Interviewer: The site mixes greasy side chains with charged ones, across strands, loops and helices. How does a nanobody cover the former without stranding the latter away from water? Our target is a cyanobacterial coenzyme PQQ synthesis protein, or possibly one domain of it.

The target sequence: MLELTTKIVQKEDLIAANLGNEVMMMSLETDNYFALDSVGSEIWHLIQHPVTIAEICAALQERYAVSADTCLADTQAFLQRMIDEKVAHVVES

The starting nanobody: QVQLQESGGGLVQAGGSLRLSCAKSGRTIRLRIMGWFRQAPGKEREFVAAIRLRDAVTNYADSVKGRFTILRDKGMNTAYLQMNSLEPEDTAVYYCAAIEDTGSPIGIFDFWGQGTQVTVSS

This is the structural model for those sequences.
């Protein structure tokens, strides 16, 4: 379960590229090529270092007019998908 | 049903040029990104170039920068790959692929053509 205190970080040694402000990448483990939209790419850049979901939501709410509940739900869904594609992971403490 | 069809492949001498085309047909859907990938015998498929259709922003693999150009038509149903200064190492099957514009923050290249052979003789 992804919670506000959960830390997420990018998997190391990924093949990624930029398409303007948007990120494209390949998941070697799932053999998918995919692209992130602008908000997804912003979250992606935030998790270059381990950060909590709370920190991600705070950063997004400074830029976007979105409720805390919506921001949390959307961030959780996005990050779960990145974990499922094996391009990001939970940091164990 | 959505189909992507490549054309324009063939045999060319080193230093030559080819222009590949990729046309979308079938059910009407909005495409977000079109791209070209290639696979040489015994090697993994690799990214070549991509274009974001709404604004024509592009990206290229380092191995083709300055030699290849990806283009789109105004109808956003066709992408092209202009390949100049071809080298024997460019020999591969070239695949067109696309991401549908569904509004999802994550788009996957779900649509793939059958591929077209490009052979560059030394």
């Amino acid at each position: 379960m992804l919670e506000l205190t959960t830390k997420i970080v990018q998997k190391e040694d990924l093949i990624a590229a930029n398409l303007g402000n948007e990120v494209m990448m390949m998941s070697l483990e799932t053999d998918n090529y995919f692209a992130l939209d602008s908000v997804g790419s912003e979250i992606w850049h935030l998790i270059q270092h381990p950060v909590t979901i709370a920190e991600i939501c705070a950063a997004l709410q400074e830029r976007y007019a979105v409720s805390a509940d919506t921001c949390l739900a959307d961030t959780q869904a996005f990050l779960q998908r990145m974990i499922d594609e094996k391009v990001a992971h939970v940091v164990e403490s | 049903q959505v189909q992507l069809q490549e054309s324009g492949g063939g045999l060319v001498q080193a230093g030559g040029s080819l222009r590949l085309s990729c046309a979308k047909s079938g059910r009407t859907i909005r495409l977000r990104i079109m791209g070209w990938f290639r696979q040489a015998p015994g090697k993994e498929r690799e990214f070549v170039a991509a274009i974001r259709l709404r604004d024509a922003v592009t990206n290229y693999a380092d191995s083709v920068k300055g030699r290849f150009t990806i283009l789109r038509d105004k109808g956003m149903n066709t992408a092209y790959l202009q390949m100049n200064s071809l080298e024997p190492e460019d020999t591969a099957v070239y695949y067109c692929a696309a991401i549908e514009d569904t509004g999802s923050p994550i788009g996957i290249f779900d649509f793939w053509g059958q591929g077209t052979q490009v052979t560059v003789s030394s």

Designer: All the structures and binding effects here are computed predictions, not laboratory measurements. Numbering runs sequentially along each chain, with no antibody scheme. Every mutation is in the nanobody, and each step is compared with the template, the best design so far.

Interviewer: With p.Ala50Gln and p.Arg54Asn in CDR2, is binding tightened or loosened?

Designer: Greatly loosened, by the look of the prediction. Ala50 rests against target Met24. Glutamine also reaches target Leu19, but brings a polar amide into greasy surroundings. Meanwhile, Asn54 gives up arginine's salt bridge to target Glu22. Either change could be costly, and we keep neither.

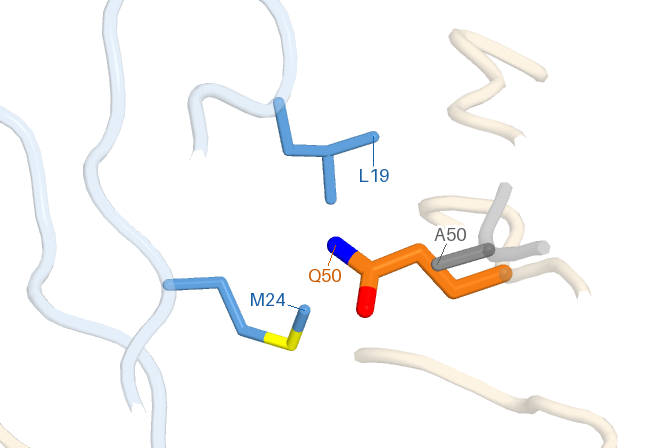
Close-up of p.Ala50Gln with target Leu19 and Met24, showing the old side chain in gray, the new in orange and target residues in blue. Here and below, any dashes link polar atoms that lie close in one sampled model; some don't hold up in repeat predictions, and the text doesn't count them.

Interviewer: How would you categorise p.Gly107Arg in CDR3?

Designer: As affinity-reducing in the model. The backbone hydrogen bond to target Ala35 survives, but arginine adds no contact of its own. Elsewhere, the nanobody's Arg54 loses its salt bridge and its Ile106 leaves target Met82. A bulky side chain may unsettle the loop here, so glycine stays.

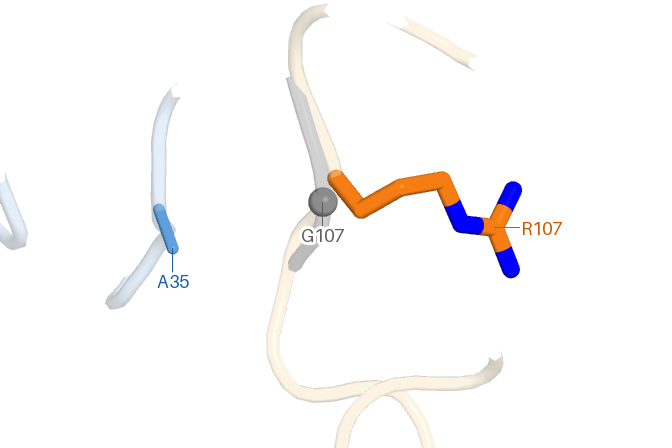
Close-up of p.Gly107Arg with target Ala35.

Interviewer: Does p.Pro105Phe, also in CDR3, weaken or strengthen binding?

Designer: It strengthens predicted binding. Proline makes a backbone hydrogen bond with target Asp37 and touches Phe78. Phenylalanine keeps both and spreads over the target's Asp37, Val39, Gly40, Ile43 and Asp74, apparently filling space that proline leaves empty. This becomes the template.

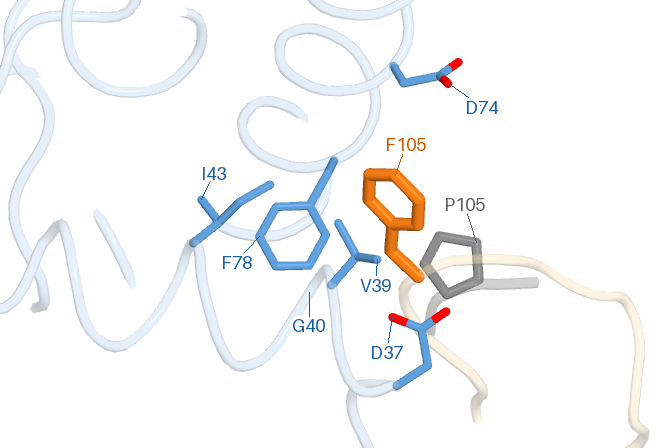
Close-up of p.Pro105Phe with target Asp37, Val39, Gly40, Ile43, Asp74 and Phe78.

Interviewer: Would p.Ile106Leu next door disrupt binding?

Designer: No, modelled binding looks undisturbed. Both isomers nestle against the target's Phe34, Leu36 and Phe78, and leucine trades target Arg81 for Met82. This hydrophobic patch seems to accept either shape. The template keeps isoleucine.

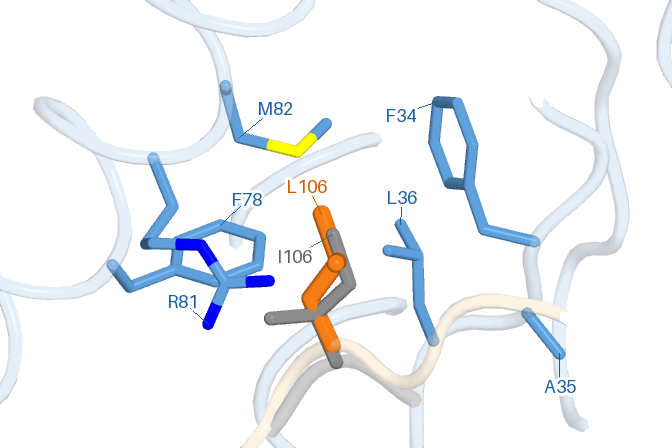
Close-up of p.Ile106Leu with target Phe34, Leu36, Phe78, Arg81 and Met82.

Interviewer: In which direction do p.Asn59Trp in CDR2 and p.Ile99Val in CDR3 push binding?

Designer: Steeply downward, the prediction says. Asn59 hydrogen-bonds to the backbone of target Asn18. Tryptophan exchanges that for contact with the target's Ala17, Leu19 and Met24, while the shorter Val99 falls away from target Ala35. The nanobody's Arg52 also loses hold of target Leu19, and its Arg54 of Glu22. The large ring may displace CDR2, though I can't separate the mutations. Both are dropped.

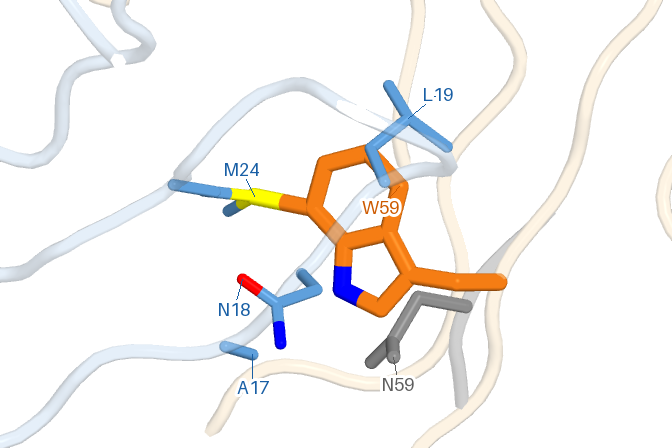
Close-up of p.Asn59Trp with target Ala17, Asn18, Leu19 and Met24.

Interviewer: Do p.Arg32His in CDR1 and p.Ile106Met tighten or loosen binding?

Designer: Seemingly neither, as modelled. Arg32 forms a salt bridge with target Glu22, hydrogen-bonds to the Leu36 backbone and touches Asp37; histidine offers only a hydrogen bond to Glu22. Met106 keeps isoleucine's contacts, reaches target Glu85 and gains a backbone hydrogen bond to Arg81. The changes may offset each other, or both may matter little. The template stands.

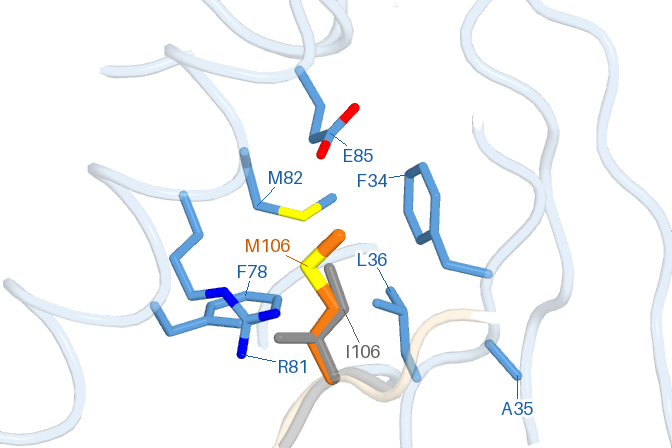
Close-up of p.Ile106Met with target Phe34, Leu36, Phe78, Arg81 and Glu85.

Interviewer: Which category fits p.Val57Tyr in CDR2 with p.Thr102Lys in CDR3?

Designer: Strongly affinity-reducing, by prediction. Tyrosine keeps valine's contact with target Leu19 and adds Gly20, while neither threonine nor lysine at 102 settles against the target. The contacts don't explain the drop. Neither mutation is carried forward.

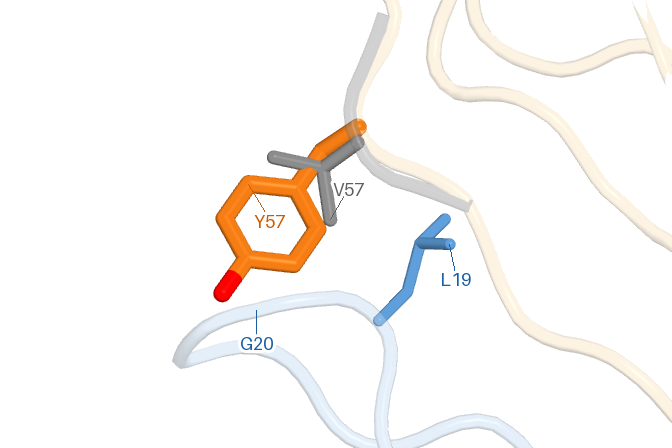
Close-up of p.Val57Tyr with target Leu19 and Gly20.

Interviewer: Does p.Phe105Arg together with p.Ile106Leu weaken or strengthen binding?

Designer: The pair is predicted to strengthen it. Arg105 keeps the backbone bond to target Asp37 and still lies along Val39 and Phe78, but now forms salt bridges with Asp37 and Asp74. Its hydrocarbon stem suits the greasy surface, and its charged tip suits the acids. Leu106 shifts from target Phe78 toward Met82 and Glu85, and the nanobody's Ser104 gains a hydrogen bond to target Arg81. Leucine alone was neutral on this template, so I infer that arginine drives the gain. Both enter the template.

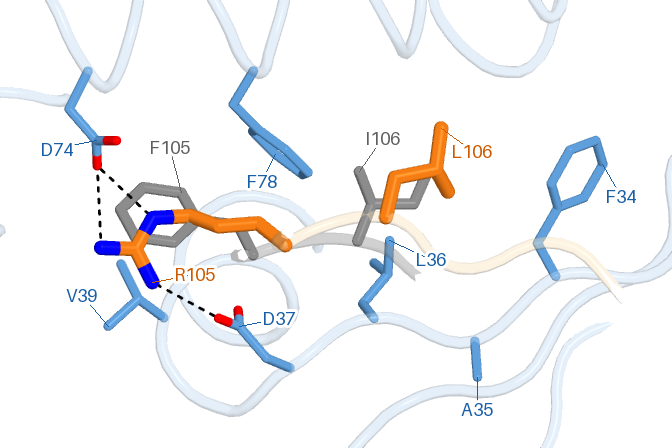
Close-up of p.Phe105Arg and p.Ile106Leu with target Phe34, Leu36, Asp37, Val39, Asp74 and Phe78.

Interviewer: Would p.Ala50Leu with p.Phe109Gly, in CDR3, disrupt binding?

Designer: Yes, computed binding suffers. Leu50 adds target Leu19 to alanine's Met24 contact. Gly109 keeps the backbone bond to target Tyr33, but the ring that covered Tyr33 and Met24 is gone. Framework contacts rearrange too, with the nanobody's Arg45 losing its backbone bond to Tyr33. Crowding at 50 or a gap at 109 could be responsible. We discard both.

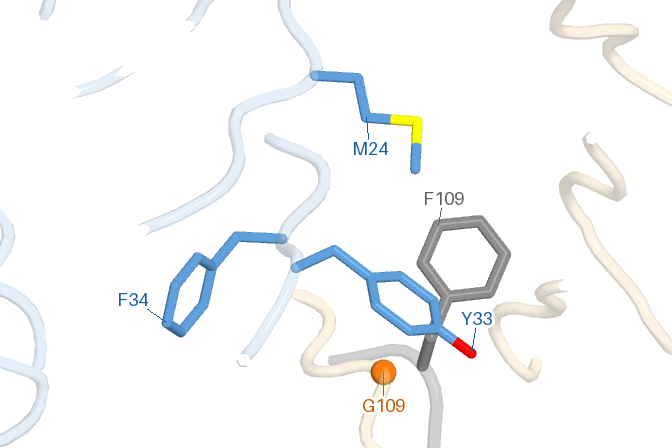
Close-up of p.Phe109Gly with target Met24, Tyr33 and Phe34.

Interviewer: Which way does p.Arg52Tyr in CDR2 push binding?

Designer: Far downward in the model. Arg52 hydrogen-bonds to the target's Leu19 backbone and Asn21, and forms a salt bridge with Glu22. Tyrosine still touches Leu19 and Glu22 but makes none of those polar links, and the nanobody's Arg54 loses its bridge as well. With only one residue changed, this suggests that the target loop needs arginine's charge and hydrogen bonding. Arg52 stays.

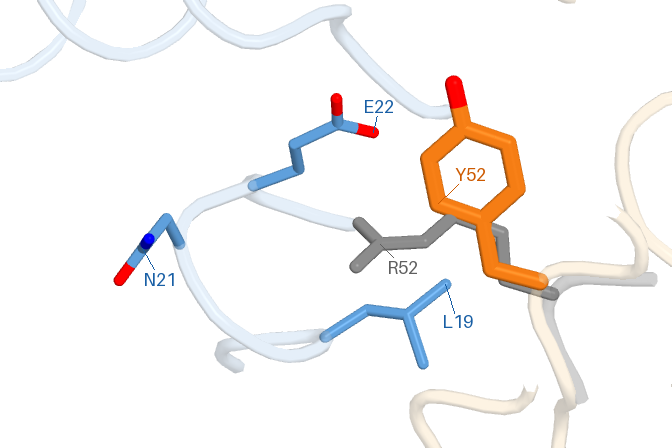
Close-up of p.Arg52Tyr with target Leu19, Asn21 and Glu22.

Interviewer: And with p.Arg32Tyr, is binding tighter or looser?

Designer: Apparently neither, going by the prediction. Like histidine, tyrosine just hydrogen-bonds to target Glu22, giving up the salt bridge and the contacts with Leu36 and Asp37. Perhaps the nanobody's Arg52 and Arg54 already satisfy that acid. The template is unchanged.

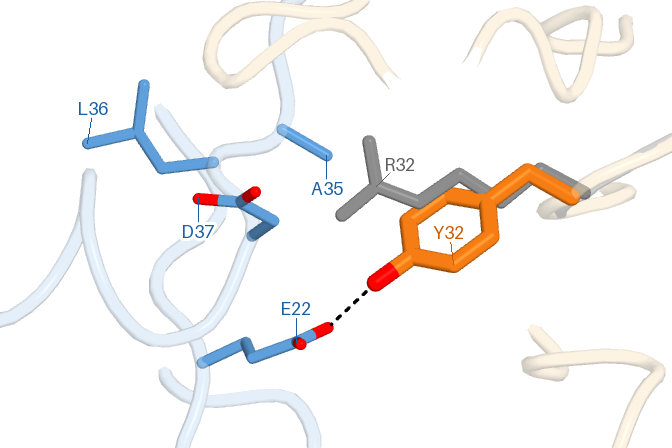
Close-up of p.Arg32Tyr with target Glu22, Ala35, Leu36 and Asp37.

Interviewer: How would you class p.Ser104Ala with p.Phe109Met, both in CDR3?

Designer: Affinity-neutral, as computed. Alanine loses serine's hydrogen bond to target Arg81 and only grazes Asp37. Met109 leaves target Met24 but keeps both backbone and side-chain contact with Tyr33. So the serine bond looks dispensable, and a flexible hydrophobic chain can seemingly stand in for the ring. We stay with the template.

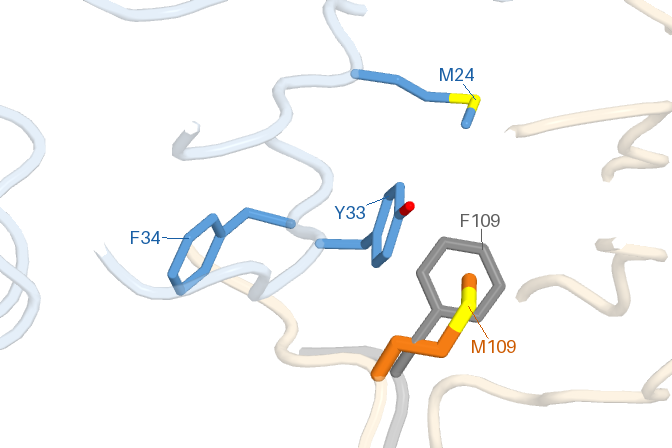
Close-up of p.Phe109Met with target Met24, Tyr33 and Phe34.

Interviewer: Do p.Arg54Ser and p.Val57Tyr weaken or strengthen binding?

Designer: They weaken it in the model. Serine can't replace the salt bridge to target Glu22, and Tyr57 again touches target Leu19 and Gly20. Both positions have now appeared in two unfavorable pairs, but never alone, so the blame stays uncertain. Arg54 and Val57 remain.

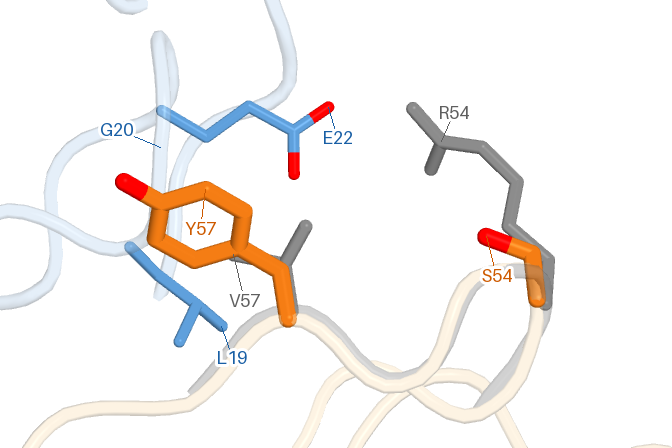
Close-up of p.Val57Tyr and p.Arg54Ser with target Leu19, Gly20 and Glu22.

Interviewer: Would p.Arg105Pro with p.Leu106Asp disrupt binding?

Designer: Yes, predicted binding is badly disrupted. Proline keeps the backbone bond and target Phe78, but forfeits the bridges to Asp37 and Asp74. Asp106 gains a salt bridge with target Arg81 yet abandons Phe34 and Leu36. That bridge probably can't repay the cost of a charge in a hydrophobic patch, and earlier steps already disfavor proline. Neither is kept.

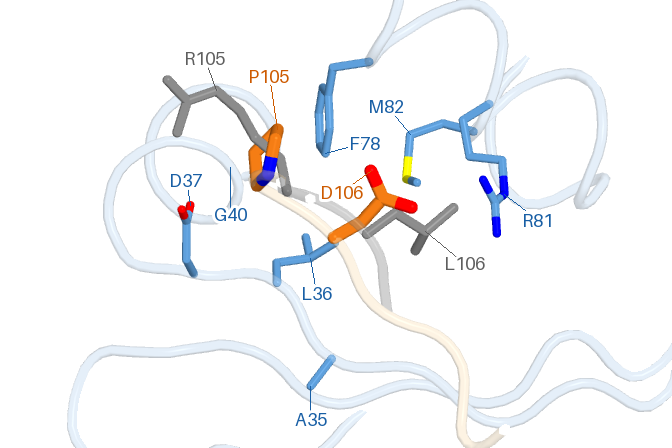
Close-up of p.Arg105Pro and p.Leu106Asp with target Leu36, Asp37, Phe78, Arg81 and Met82.

Interviewer: Where do p.Asn59Tyr and p.Leu106Ile push binding?

Designer: Sharply downward, the model suggests. Tyr59 touches the target's Ala17 and Met24 but, like tryptophan, loses the hydrogen bond to the Asn18 backbone. Ile106 stays in its patch, trading target Glu85 for Phe78. Isoleucine and leucine were interchangeable on an earlier template, so I suspect position 59. The template holds.

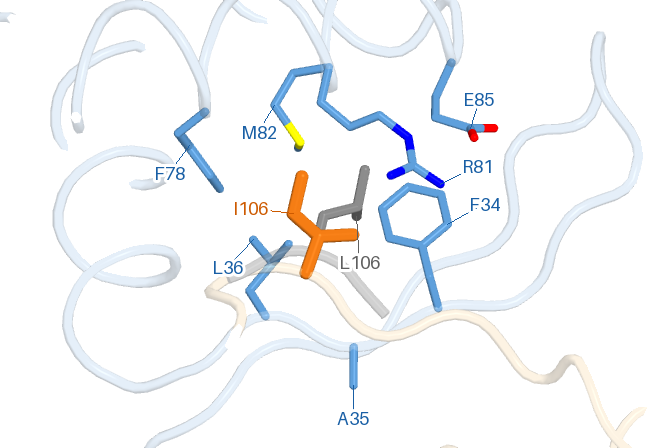
Close-up of p.Leu106Ile with target Phe34, Leu36, Phe78, Arg81, Met82 and Glu85.

Interviewer: With p.Ile33Val in CDR1 and p.Ile108Lys in CDR3, is binding tightened or loosened?

Designer: Tightened, judging by the prediction. Valine preserves the contact with target Leu19. Lys108 lies against target Phe34 and Glu85 as isoleucine did, adds Asn32, and forms a salt bridge with Glu85. The nanobody's Arg32 loses its bridge to target Glu22. Lysine's new charge pair is the likelier cause, though neither mutation is tried alone. Both join the template.

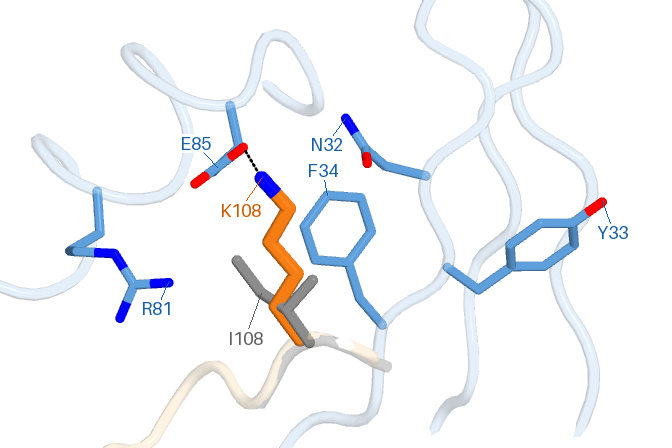
Close-up of p.Ile108Lys with target Asn32, Tyr33, Phe34, Arg81 and Glu85.

Interviewer: Which design comes out best overall?

Designer: That one, carrying p.Ile33Val, p.Pro105Arg, p.Ile106Leu and p.Ile108Lys relative to the start. It is predicted to bind far better than the starting nanobody, and the model is confident in its interface.

Its sequence: QVQLQESGGGLVQAGGSLRLSCAKSGRTIRLRVMGWFRQAPGKEREFVAAIRLRDAVTNYADSVKGRFTILRDKGMNTAYLQMNSLEPEDTAVYYCAAIEDTGSRLGKFDFWGQGTQVTVSS

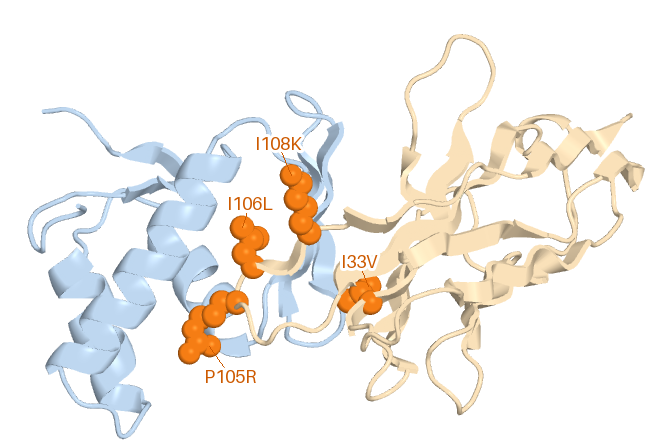
The whole final complex, with the target in pale blue, the nanobody in pale orange and side chains that differ from the start as orange spheres.

Interviewer: So what does this target want from a binder?

Designer: The predictions favor a CDR3 whose backbone at 105, 107 and 109 pairs with the target's Asp37, Ala35 and Tyr33. Long, positive side chains suit the places where acids border greasy surface: Arg105 for target Asp37 and Asp74, and probably Lys108 for Glu85. Between them, the models favor leucine, isoleucine or methionine at 106, against target Phe34 and Leu36, and glycine at 107. Phenylalanine or methionine at 109 covers target Tyr33, alongside the nanobody's framework Phe37 and Trp112.

In CDR2, they favor Arg52 most clearly, facing the target's Leu19 to Glu22 stretch. Less certainly, they favor Arg54 for Glu22, Asn59 for the Asn18 backbone, and compact residues at 50 and 57. Positions 32 and 104 look tolerant.

They argue against tyrosine at 52 and arginine at 107 and, from paired mutations only, against aromatics at 57 or 59, an acid at 106 and stripping the side chain from 109. Touching more of the target isn't enough in these models, especially when it costs a well-placed hydrogen bond or salt bridge.